User: Which surface of the target, a DUF465 domain-containing protein from Candidatus Lambdaproteobacteria, does this antibody Fv cover?

Target: MEAKDRELLKTHRKSNYELDKLAKEHDELEAKISEMEHAKGLSPDDEIRLHKLKKRKLEGRERLEEIFQTLR

Starting design: VH: EVQLQQSGPELVKPGASVKMSCKASGYGAYGAGIHWVKQKPGQGLEWIGFIVLLTGTTKYNEKFKGKATLTSDKSSSTAYMELSSLTSKDSAVYYCARYDTDYSGLDYWGQGTTLTVSS VL: DVLMTQTPLSLPVSLGDQASISCRSSQSLVYSDGNTKLEWYLQKPGQSPKLLIYKVSNRFSGVPDRFSGSGSGTDFTLKISRVEAEDLGVYYCFQSLHLPLTFGGGTKLEIK

Folding the sequences together gives this model.
């Protein structure tokens, strides 16, 4: 996330429910991905789940970018 | 930006314990894995372990099990490391650093906490 | 544990020289997603380490383009095309795949 976008998030997070929700989801996904990437011996199902979590994190960032463009 | 503020220097006697802190602030601080790294004077870096602030999940370098205990207080976004049964070999600078899963790296570091163990 | 071997241990240079630092891991650092979990850090005198390069060859934000990383699997290189005074310090490679995570022994970049 670029520094200018972090400033927009910081400024608007309290007054924008979607921004706050996306920020909280980012924290949850970051925690889970970090735990799984350092877990011992992921199963094939765990590998699929990890991929899905990373995709959800990317989608959240993309949605944040869309909102930032409207806040300019 | 993430900022990591570590507690101040410690001067302690052998056999004591010390608990140092690492406060994370900024976007992404709550979900962060906080890694701890030891550096003895004039020497290289040694990985101790990590804690995920949000969940309290820990992983340790086996060399530091029984020496280091990692805890967190997610309400204050603060990670703690307690070092027990201190000897002169524990004298070092201890860093905390944030792990970012996009970079797969330690992108922000605290300023370090200097521990001196002397009789 | 994965052993990370850096060479040289000390690298004296003149300003403007090219510098090259080698890092070898005792195990492959390629993760199942195809990414290679190898990073480079610089610790300037009196400072905390800072991330320079992640995933072998990607420069972290704000890192000048005179820094480049390359390599594959177990053999990695950091190059500095034109050394500046601000580049002096100790460089560490780091593997972030296998527990325990491990640093290389460091390479001190210093003026002749």
């Amino acid at each position: 996330m670029e520094a200018k976008d972090r400033e927009l998030l910081k400024t608007h997070r309290k007054s924008n429910y979607e921004l706050d929700k996306l920020a909280k989801e980012h924290d949850e996904l970051e925690a889970k991905i970090s735990e799984m990437e350092h877990a011992k011996g992921l199963s094939p199902d765990d590998e699929i789940r990890l991929h899905k979590l990373k995709k959800r994190k990317l989608e959240g960032r993309e949605r944040l970018e869309e909102i930032f463009q409207t806040l300019r | 930006e993430v900022q990591l503020q570590q507690s101040g220097p410690e001067l302690v006697k052998p056999g004591a314990s010390v608990k140092m802190s690492c406060k994370a602030s900024g976007y992404g601080a709550y979900g962060a894995g906080i890694h701890w790294v030891k550096q003895k004077p004039g020497q290289g870096l040694e990985w101790i372990g990590f804690i995920v602030l949000l969940t309290g999940t820990t992983k340790y370098n086996e060399k530091f099990k029984g020496k280091a205990t990692l805890t967190s207080d997610k309400s204050s976004s603060t990670a703690y490391m307690e070092l027990s049964s201190l000897t002169s070999k524990d004298s070092a600078v201890y860093y905390c650093a944030r792990y970012d899963t996009d970079y797969s790296g330690l992108d922000y570091w605290g300023q370090g906490t200097t521990l001196t163990v002397s009789s | 544990d994965v052993l990370m071997t850096q060479t040289p241990l000390s690298l004296p240079v003149s300003l403007g020289d090219q510098a090259s630092i080698s890092c070898r891991s005792s195990q492959s650092l390629v993760y199942s997603d195809g990414n290679t979990k190898l990073e480079w850090y610089l610790q300037k005198p009196g400072q905390s380490p800072k991330l320079l390069i992640y995933k072998v060859s990607n420069r972290f934000s704000g890192v000048p383009d005179r820094f480049s990383g390359s390599g594959s699997g177990t053999d990695f290189t950091l190059k500095i095309s034109r050394v500046e005074a601000e580049d002096l310090g100790v460089y560490y490679c780091f593997q972030s795949l296998h527990l325990p995570l491990t640093f290389g022994g460091g390479t001190k970049l210093e003026i002749k």

Model: A mostly helical, charged surface, running from Ala23 to His38 and including Glu47, Lys54, Lys57 and Arg61. Numbering is sequential along each chain. The structures and binding effects all come from evaluating computer models, not from measurement.

User: The first candidate changes heavy-chain tyrosine 27 to phenylalanine and light-chain tyrosine 31 to arginine. The former rests against target Met1, Leu9, Ala23 and His26, the latter against Leu50. Does it attach better?

Model: Yes, it is predicted to, and it becomes the current lead. Phe27 adds target Arg61 and Leu64, while Arg31 touches Leu42 and hydrogen-bonds to Glu37's backbone. Phenylalanine plausibly suits that largely nonpolar patch, but either substitution could be responsible.

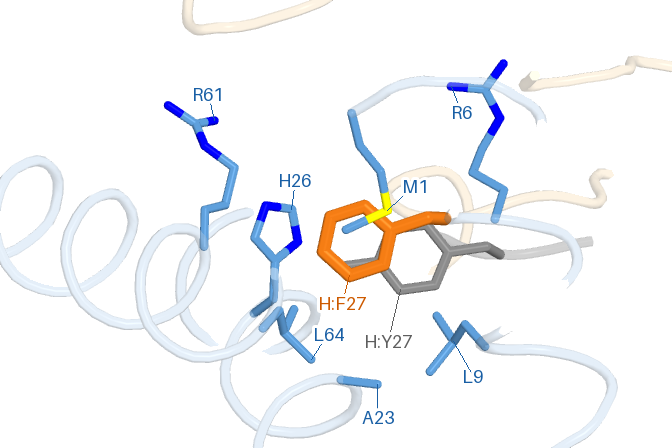
Heavy-chain tyrosine 27 (gray) to phenylalanine (orange), with target residues including Leu9, His26 and Leu64 in blue. Throughout, dashed lines are the polar contacts of just the one model drawn; a bond that most other predictions lack is treated as absent in the text.

User: Heavy-chain Gly31 makes a backbone hydrogen bond with target Ala31. What's the verdict on glycine 31 to serine?

Model: Unfavorable: much weaker predicted binding, with no reliable placement on the target. So close an approach probably leaves no room for a side chain.

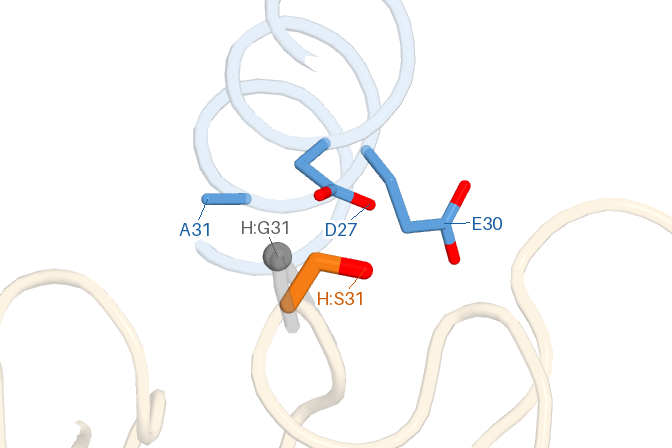
Heavy-chain glycine 31 to serine, near target Asp27, Glu30 and Ala31.

User: Heavy-chain Val52 also touches target Ala31. Should valine 52 to tyrosine keep, gain or lose binding?

Model: It is expected to lose a great deal. No dependable complex emerges, perhaps because the ring crowds the helix.

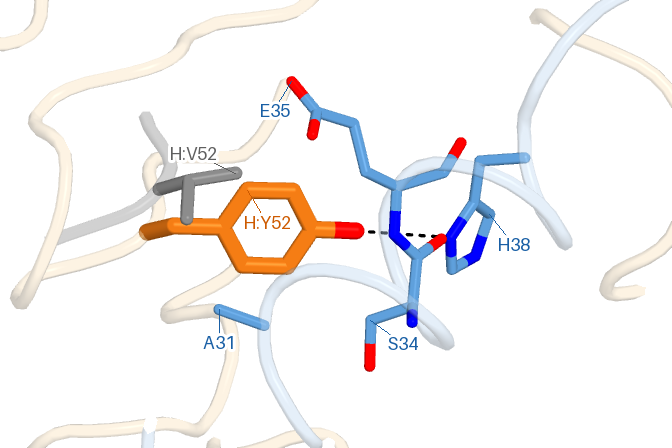
Heavy-chain valine 52 to tyrosine, near target Ala31, Ser34 and Glu35.

User: What's your estimate for heavy-chain glycine 33 to histidine, with light-chain arginine 31 to methionine and leucine 101 to tyrosine? Gly33 grazes target Ser34, Arg31 contacts Glu37 and Leu42, and Leu101 meets His38.

Model: Binding weakens greatly, by this estimate, and the docking is uncertain. Added bulk or lost charge could explain it.

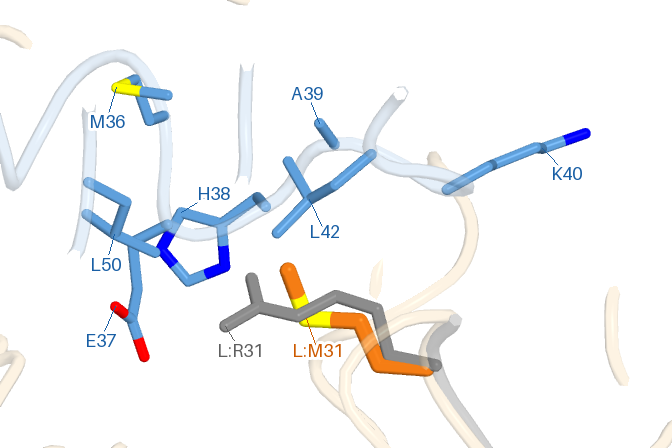
Light-chain arginine 31 to methionine, overlaid on the earlier pose near target Glu37 and Leu42.

User: Light-chain Leu99 only brushes target His38. Is binding preserved with leucine 99 to alanine?

Model: Preserved and improved, in the prediction, making this the current lead. Ala99 forms a backbone-to-backbone hydrogen bond with His38, suggesting that a smaller side chain lets the loop approach.

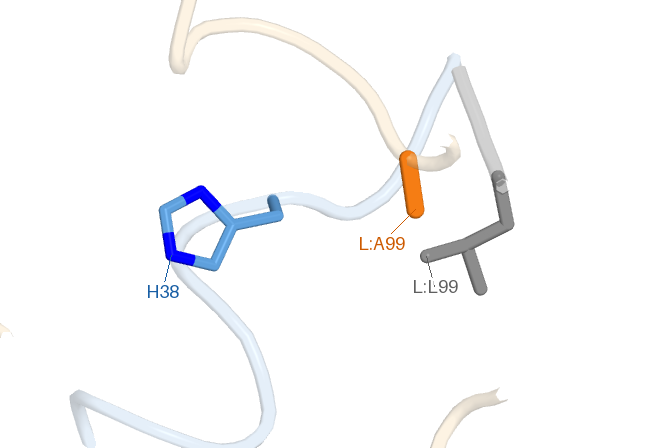
Light-chain leucine 99 to alanine, beside target His38.

User: Does it attach better with heavy-chain tyrosine 30 to arginine, glycine 33 to glutamate and phenylalanine 50 to leucine? The originals meet target Asp27, Ser34 (faintly) and His38, respectively.

Model: No, it is predicted to attach less well. Arg30 forms a salt bridge with Asp27, Leu50 keeps His38, and Glu33 hydrogen-bonds to His38. However, light-chain Ser96 and Ala99 lose their backbone bonds to that histidine, which may outweigh the gains.

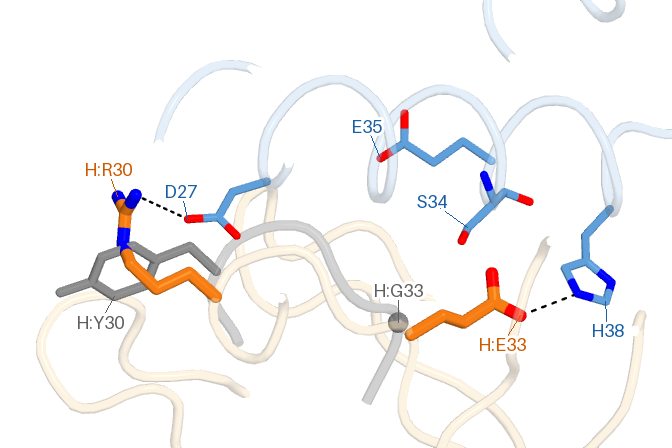
Heavy-chain glycine 33 to glutamate and tyrosine 30 to arginine, near target Asp27, Ser34 and His38.

User: What's the verdict on heavy-chain tyrosine 99 to asparagine and threonine 101 to serine, plus light-chain aspartate 33 to asparagine? Tyr99 lies against target Glu37 and His38. Thr101 hydrogen-bonds to Glu30 and Lys57 and touches Glu30, Ile33 and Glu37. Asp33 skims Lys54.

Model: Unfavorable: far weaker modelled binding. Ser101 keeps the hydrogen bonds and Asn33 reaches Glu47, but both smaller heavy-chain residues lose Glu37, as does light-chain Lys37. Thinner packing may be the cost.

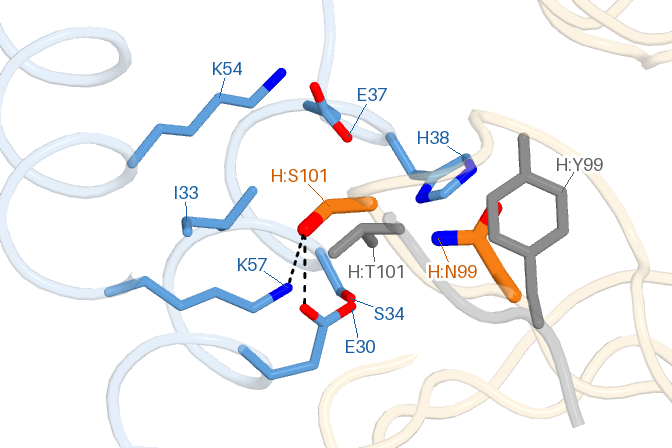
Heavy-chain threonine 101 to serine and tyrosine 99 to asparagine, near target Glu30, Glu37 and Lys57.

User: Heavy-chain Gly31's backbone bonds to target Ala31 and Ser34, and Phe50 touches His38. Would glycine 31 to tyrosine with phenylalanine 50 to tryptophan keep, gain or lose binding?

Model: A heavy loss is expected, with no trustworthy pose. That fits the serine result at position 31, though tryptophan may contribute.

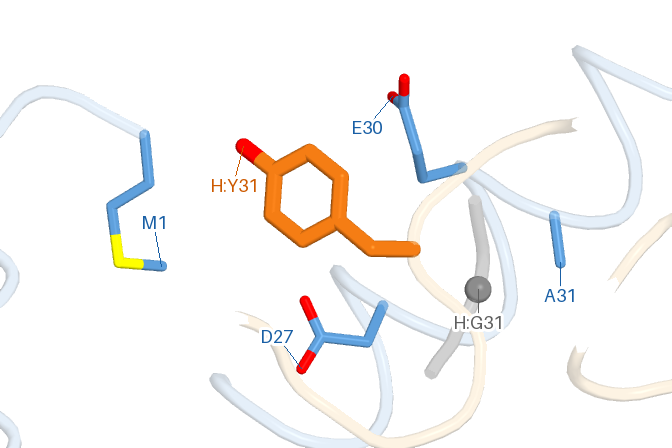
Heavy-chain glycine 31 to tyrosine, near target Asp27, Glu30 and Ala31.

User: How do you estimate heavy-chain leucine 54 to glycine with threonine 55 to tyrosine? Leu54 covers target Glu28 and Ala31; Thr55 hydrogen-bonds to Glu35.

Model: Binding weakens sharply, by this estimate, and the antibody cannot be placed reliably. Stripping leucine's packing and replacing a short hydrogen-bond donor could both hurt.

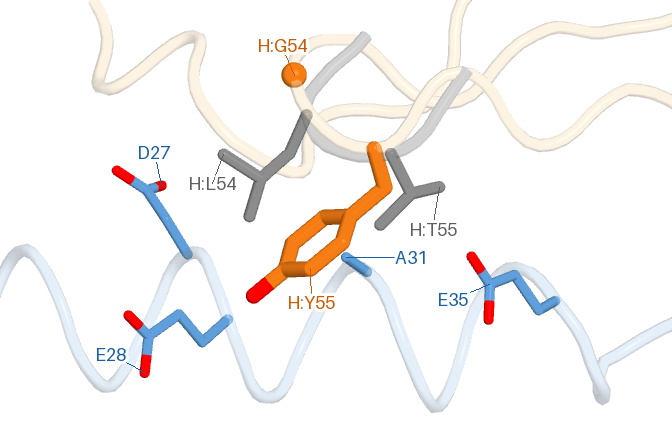
Heavy-chain threonine 55 to tyrosine and leucine 54 to glycine, overlaid on the earlier pose near target Glu28, Ala31 and Glu35.

User: Is binding preserved with just heavy-chain tyrosine 30 to arginine and phenylalanine 50 to leucine, at target Asp27 and His38?

Model: Yes, essentially preserved in the model, so the current lead stays. Arg30 touches Asp27 without a salt bridge, and Leu50 grazes His38. This implicates Glu33 in the earlier decline with this pair.

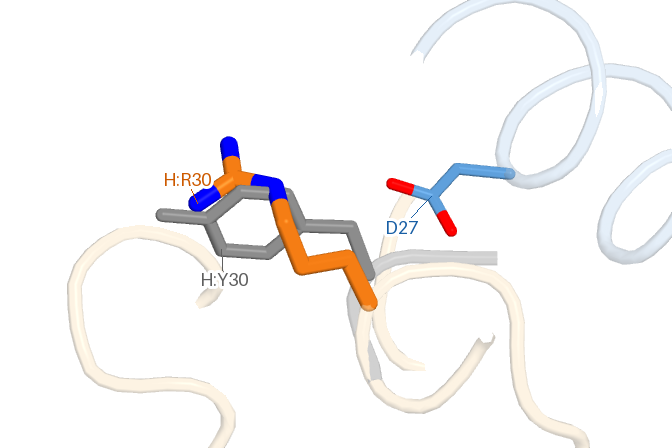
Heavy-chain tyrosine 30 to arginine, beside target Asp27.

User: Does it attach better with heavy-chain tyrosine 30 to phenylalanine and tyrosine 99 to asparagine, plus light-chain serine 32 to alanine? Tyr30 touches target Asp27, Tyr99 meets Glu37 and His38, and Ser32 hydrogen-bonds to Glu47.

Model: No, less well, as predicted. Phe30 keeps Asp27, Ala32 touches Glu47 without bonding, and Asn99 trades its contacts for a hydrogen bond to Ser34. Losing the ring at 99 or the hydroxyl at 32 may matter.

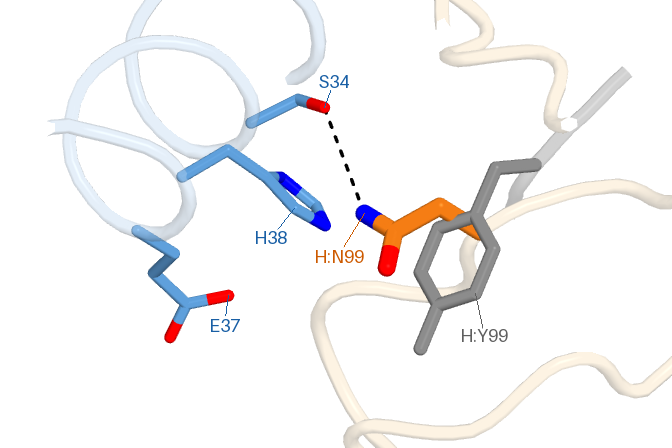
Heavy-chain tyrosine 99 to asparagine, near target Ser34, Glu37 and His38.

User: What's the verdict on heavy-chain tyrosine 30 to arginine and phenylalanine 50 to leucine, joined by light-chain serine 96 to asparagine? Ser96 bonds to target His38 through its backbone.

Model: Favorable: stronger predicted binding, so this becomes the current lead. Arg30 and Leu50 touch Asp27 and His38, Asn96 hydrogen-bonds to His38, and heavy-chain Tyr99 gains a bond to Glu37. Since the pair alone is neutral, Asn96 seems decisive in this combination, perhaps through its amide's longer reach.

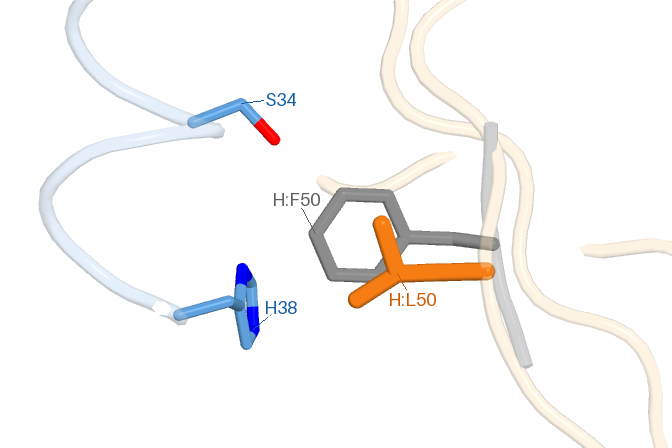
Heavy-chain phenylalanine 50 to leucine, near target Ser34 and His38.

User: Heavy-chain Arg30 touches target Asp27, and Val52 touches Ala31 and Glu35. Should arginine 30 to valine with valine 52 to lysine keep, gain or lose binding?

Model: It is expected to lose much of it, with no convincing pose. Despite the nearby glutamate, lysine may be too large at 52, as tyrosine seems to be, though Val30 could share the blame.

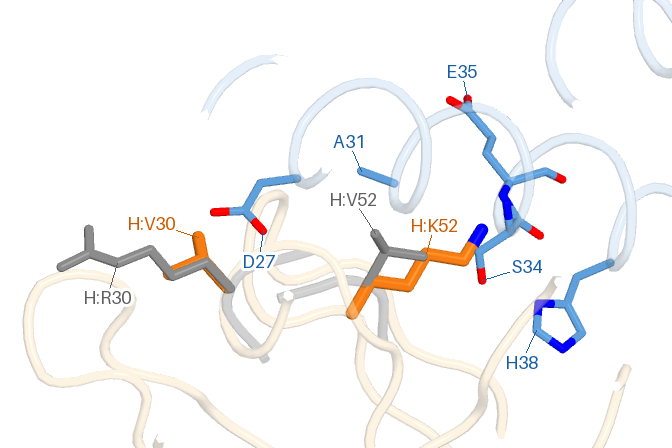
Heavy-chain valine 52 to lysine and arginine 30 to valine, near target Asp27, Ala31 and Glu35.

User: What's your estimate for heavy-chain leucine 54 to phenylalanine and threonine 57 to isoleucine, with light-chain serine 32 to isoleucine? Leu54 covers target Glu28 and Ala31, while Thr57 and Ser32 hydrogen-bond to Glu35 and Glu47.

Model: Binding weakens markedly, by this estimate. All three keep their neighbors, but neither isoleucine can hydrogen-bond, probably leaving the glutamates poorly satisfied.

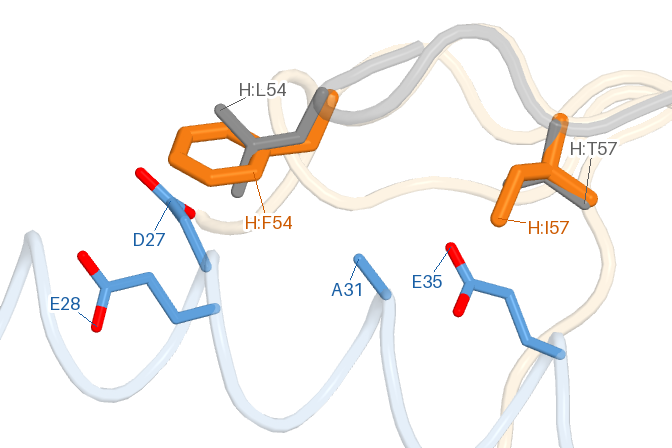
Heavy-chain leucine 54 to phenylalanine and threonine 57 to isoleucine, near target Glu28, Ala31 and Glu35.

User: Is binding preserved with heavy-chain tyrosine 99 to leucine and light-chain arginine 31 to aspartate? Tyr99 spans target Ser34, Glu37 and His38; Arg31 now forms salt bridges with Glu37 and Glu47.

Model: No, predicted binding is greatly reduced. Leu99 makes only glancing contacts, and Asp31 holds nothing steadily, plausibly repelled by the glutamates.

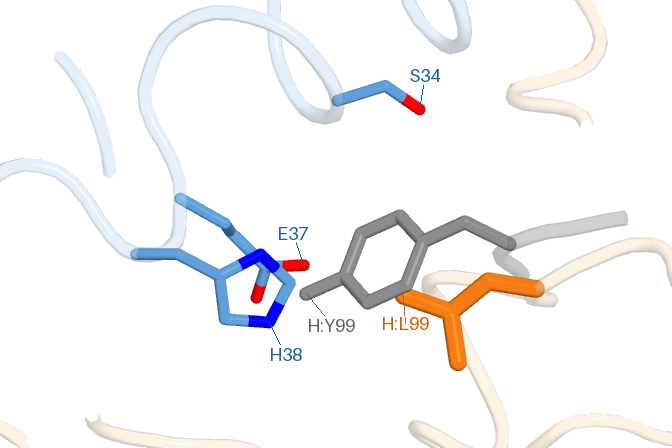
Heavy-chain tyrosine 99 to leucine, near target Ser34, Glu37 and His38.

User: Does it attach better with heavy-chain glycine 28 to arginine and threonine 55 to valine, plus light-chain arginine 31 to tyrosine? Gly28 skims target His26 and Asp27, Thr55 bonds to Glu35, and Arg31 pairs with Glu37 and Glu47.

Model: No, it is predicted to attach far less well. Arg28 touches His26 but nears positively charged Lys57 and Arg61, Val55 loses the hydrogen bond, and Tyr31 exchanges the salt bridges for contact with Leu50. Each could contribute.

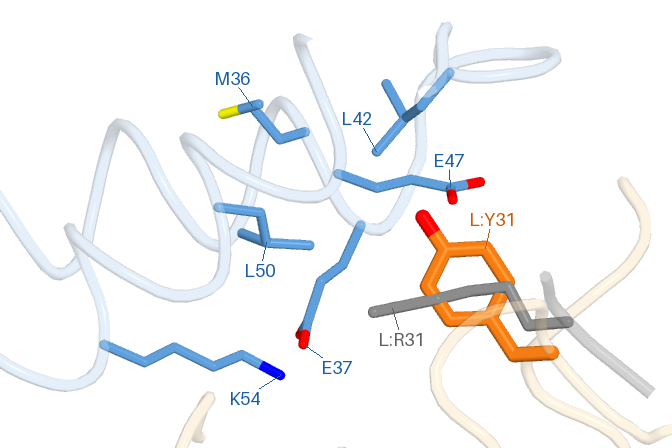
Light-chain arginine 31 to tyrosine, near target Glu37, Glu47 and Leu50.

User: Which design is best overall?

Model: The one carrying heavy-chain Phe27, Arg30 and Leu50 with light-chain Arg31, Asn96 and Ala99. Its predicted binding is far better than the starting design's, although the modelled interface is only moderately certain.

Final design: VH: EVQLQQSGPELVKPGASVKMSCKASGFGARGAGIHWVKQKPGQGLEWIGLIVLLTGTTKYNEKFKGKATLTSDKSSSTAYMELSSLTSKDSAVYYCARYDTDYSGLDYWGQGTTLTVSS VL: DVLMTQTPLSLPVSLGDQASISCRSSQSLVRSDGNTKLEWYLQKPGQSPKLLIYKVSNRFSGVPDRFSGSGSGTDFTLKISRVEAEDLGVYYCFQNLHAPLTFGGGTKLEIK

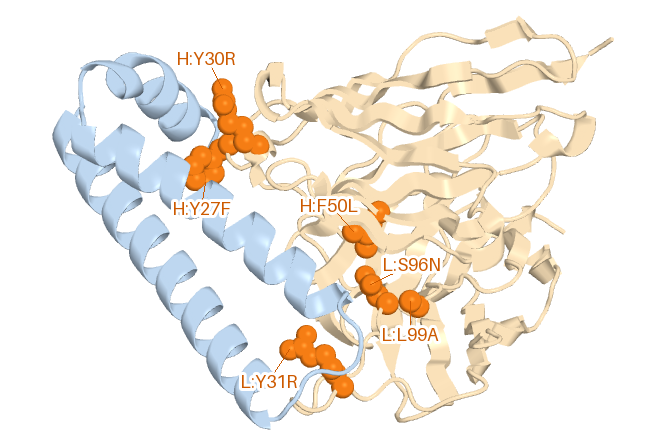
The whole final complex, with the target pale blue, the binder pale orange and substituted side chains as orange spheres.

User: What does this target want from a binder?

Model: The predictions favor a close fit along its helix, with heavy-chain Gly31 and compact Val52 against target Ala31, and heavy-chain Phe27 on the patch around Leu9 and Leu64. Around target His38, they favor heavy-chain Tyr99, small light-chain Ala99 and hydrogen-bonding light-chain Asn96.

The target's charges appear to want polar partners: heavy-chain Thr55 and Thr57 for Glu35, Thr101 for Glu30, and Asp102 for Lys57 and Arg61, plus light-chain Arg31 and Ser32 for the Glu37 and Glu47 region. Much of this rests on combined substitutions or on contacts alone.

The predictions disfavor any side chain at heavy-chain 31, bulk at 33 or 52, a smaller residue at heavy-chain 99, and removing hydroxyls or positive charge that face the target's glutamates.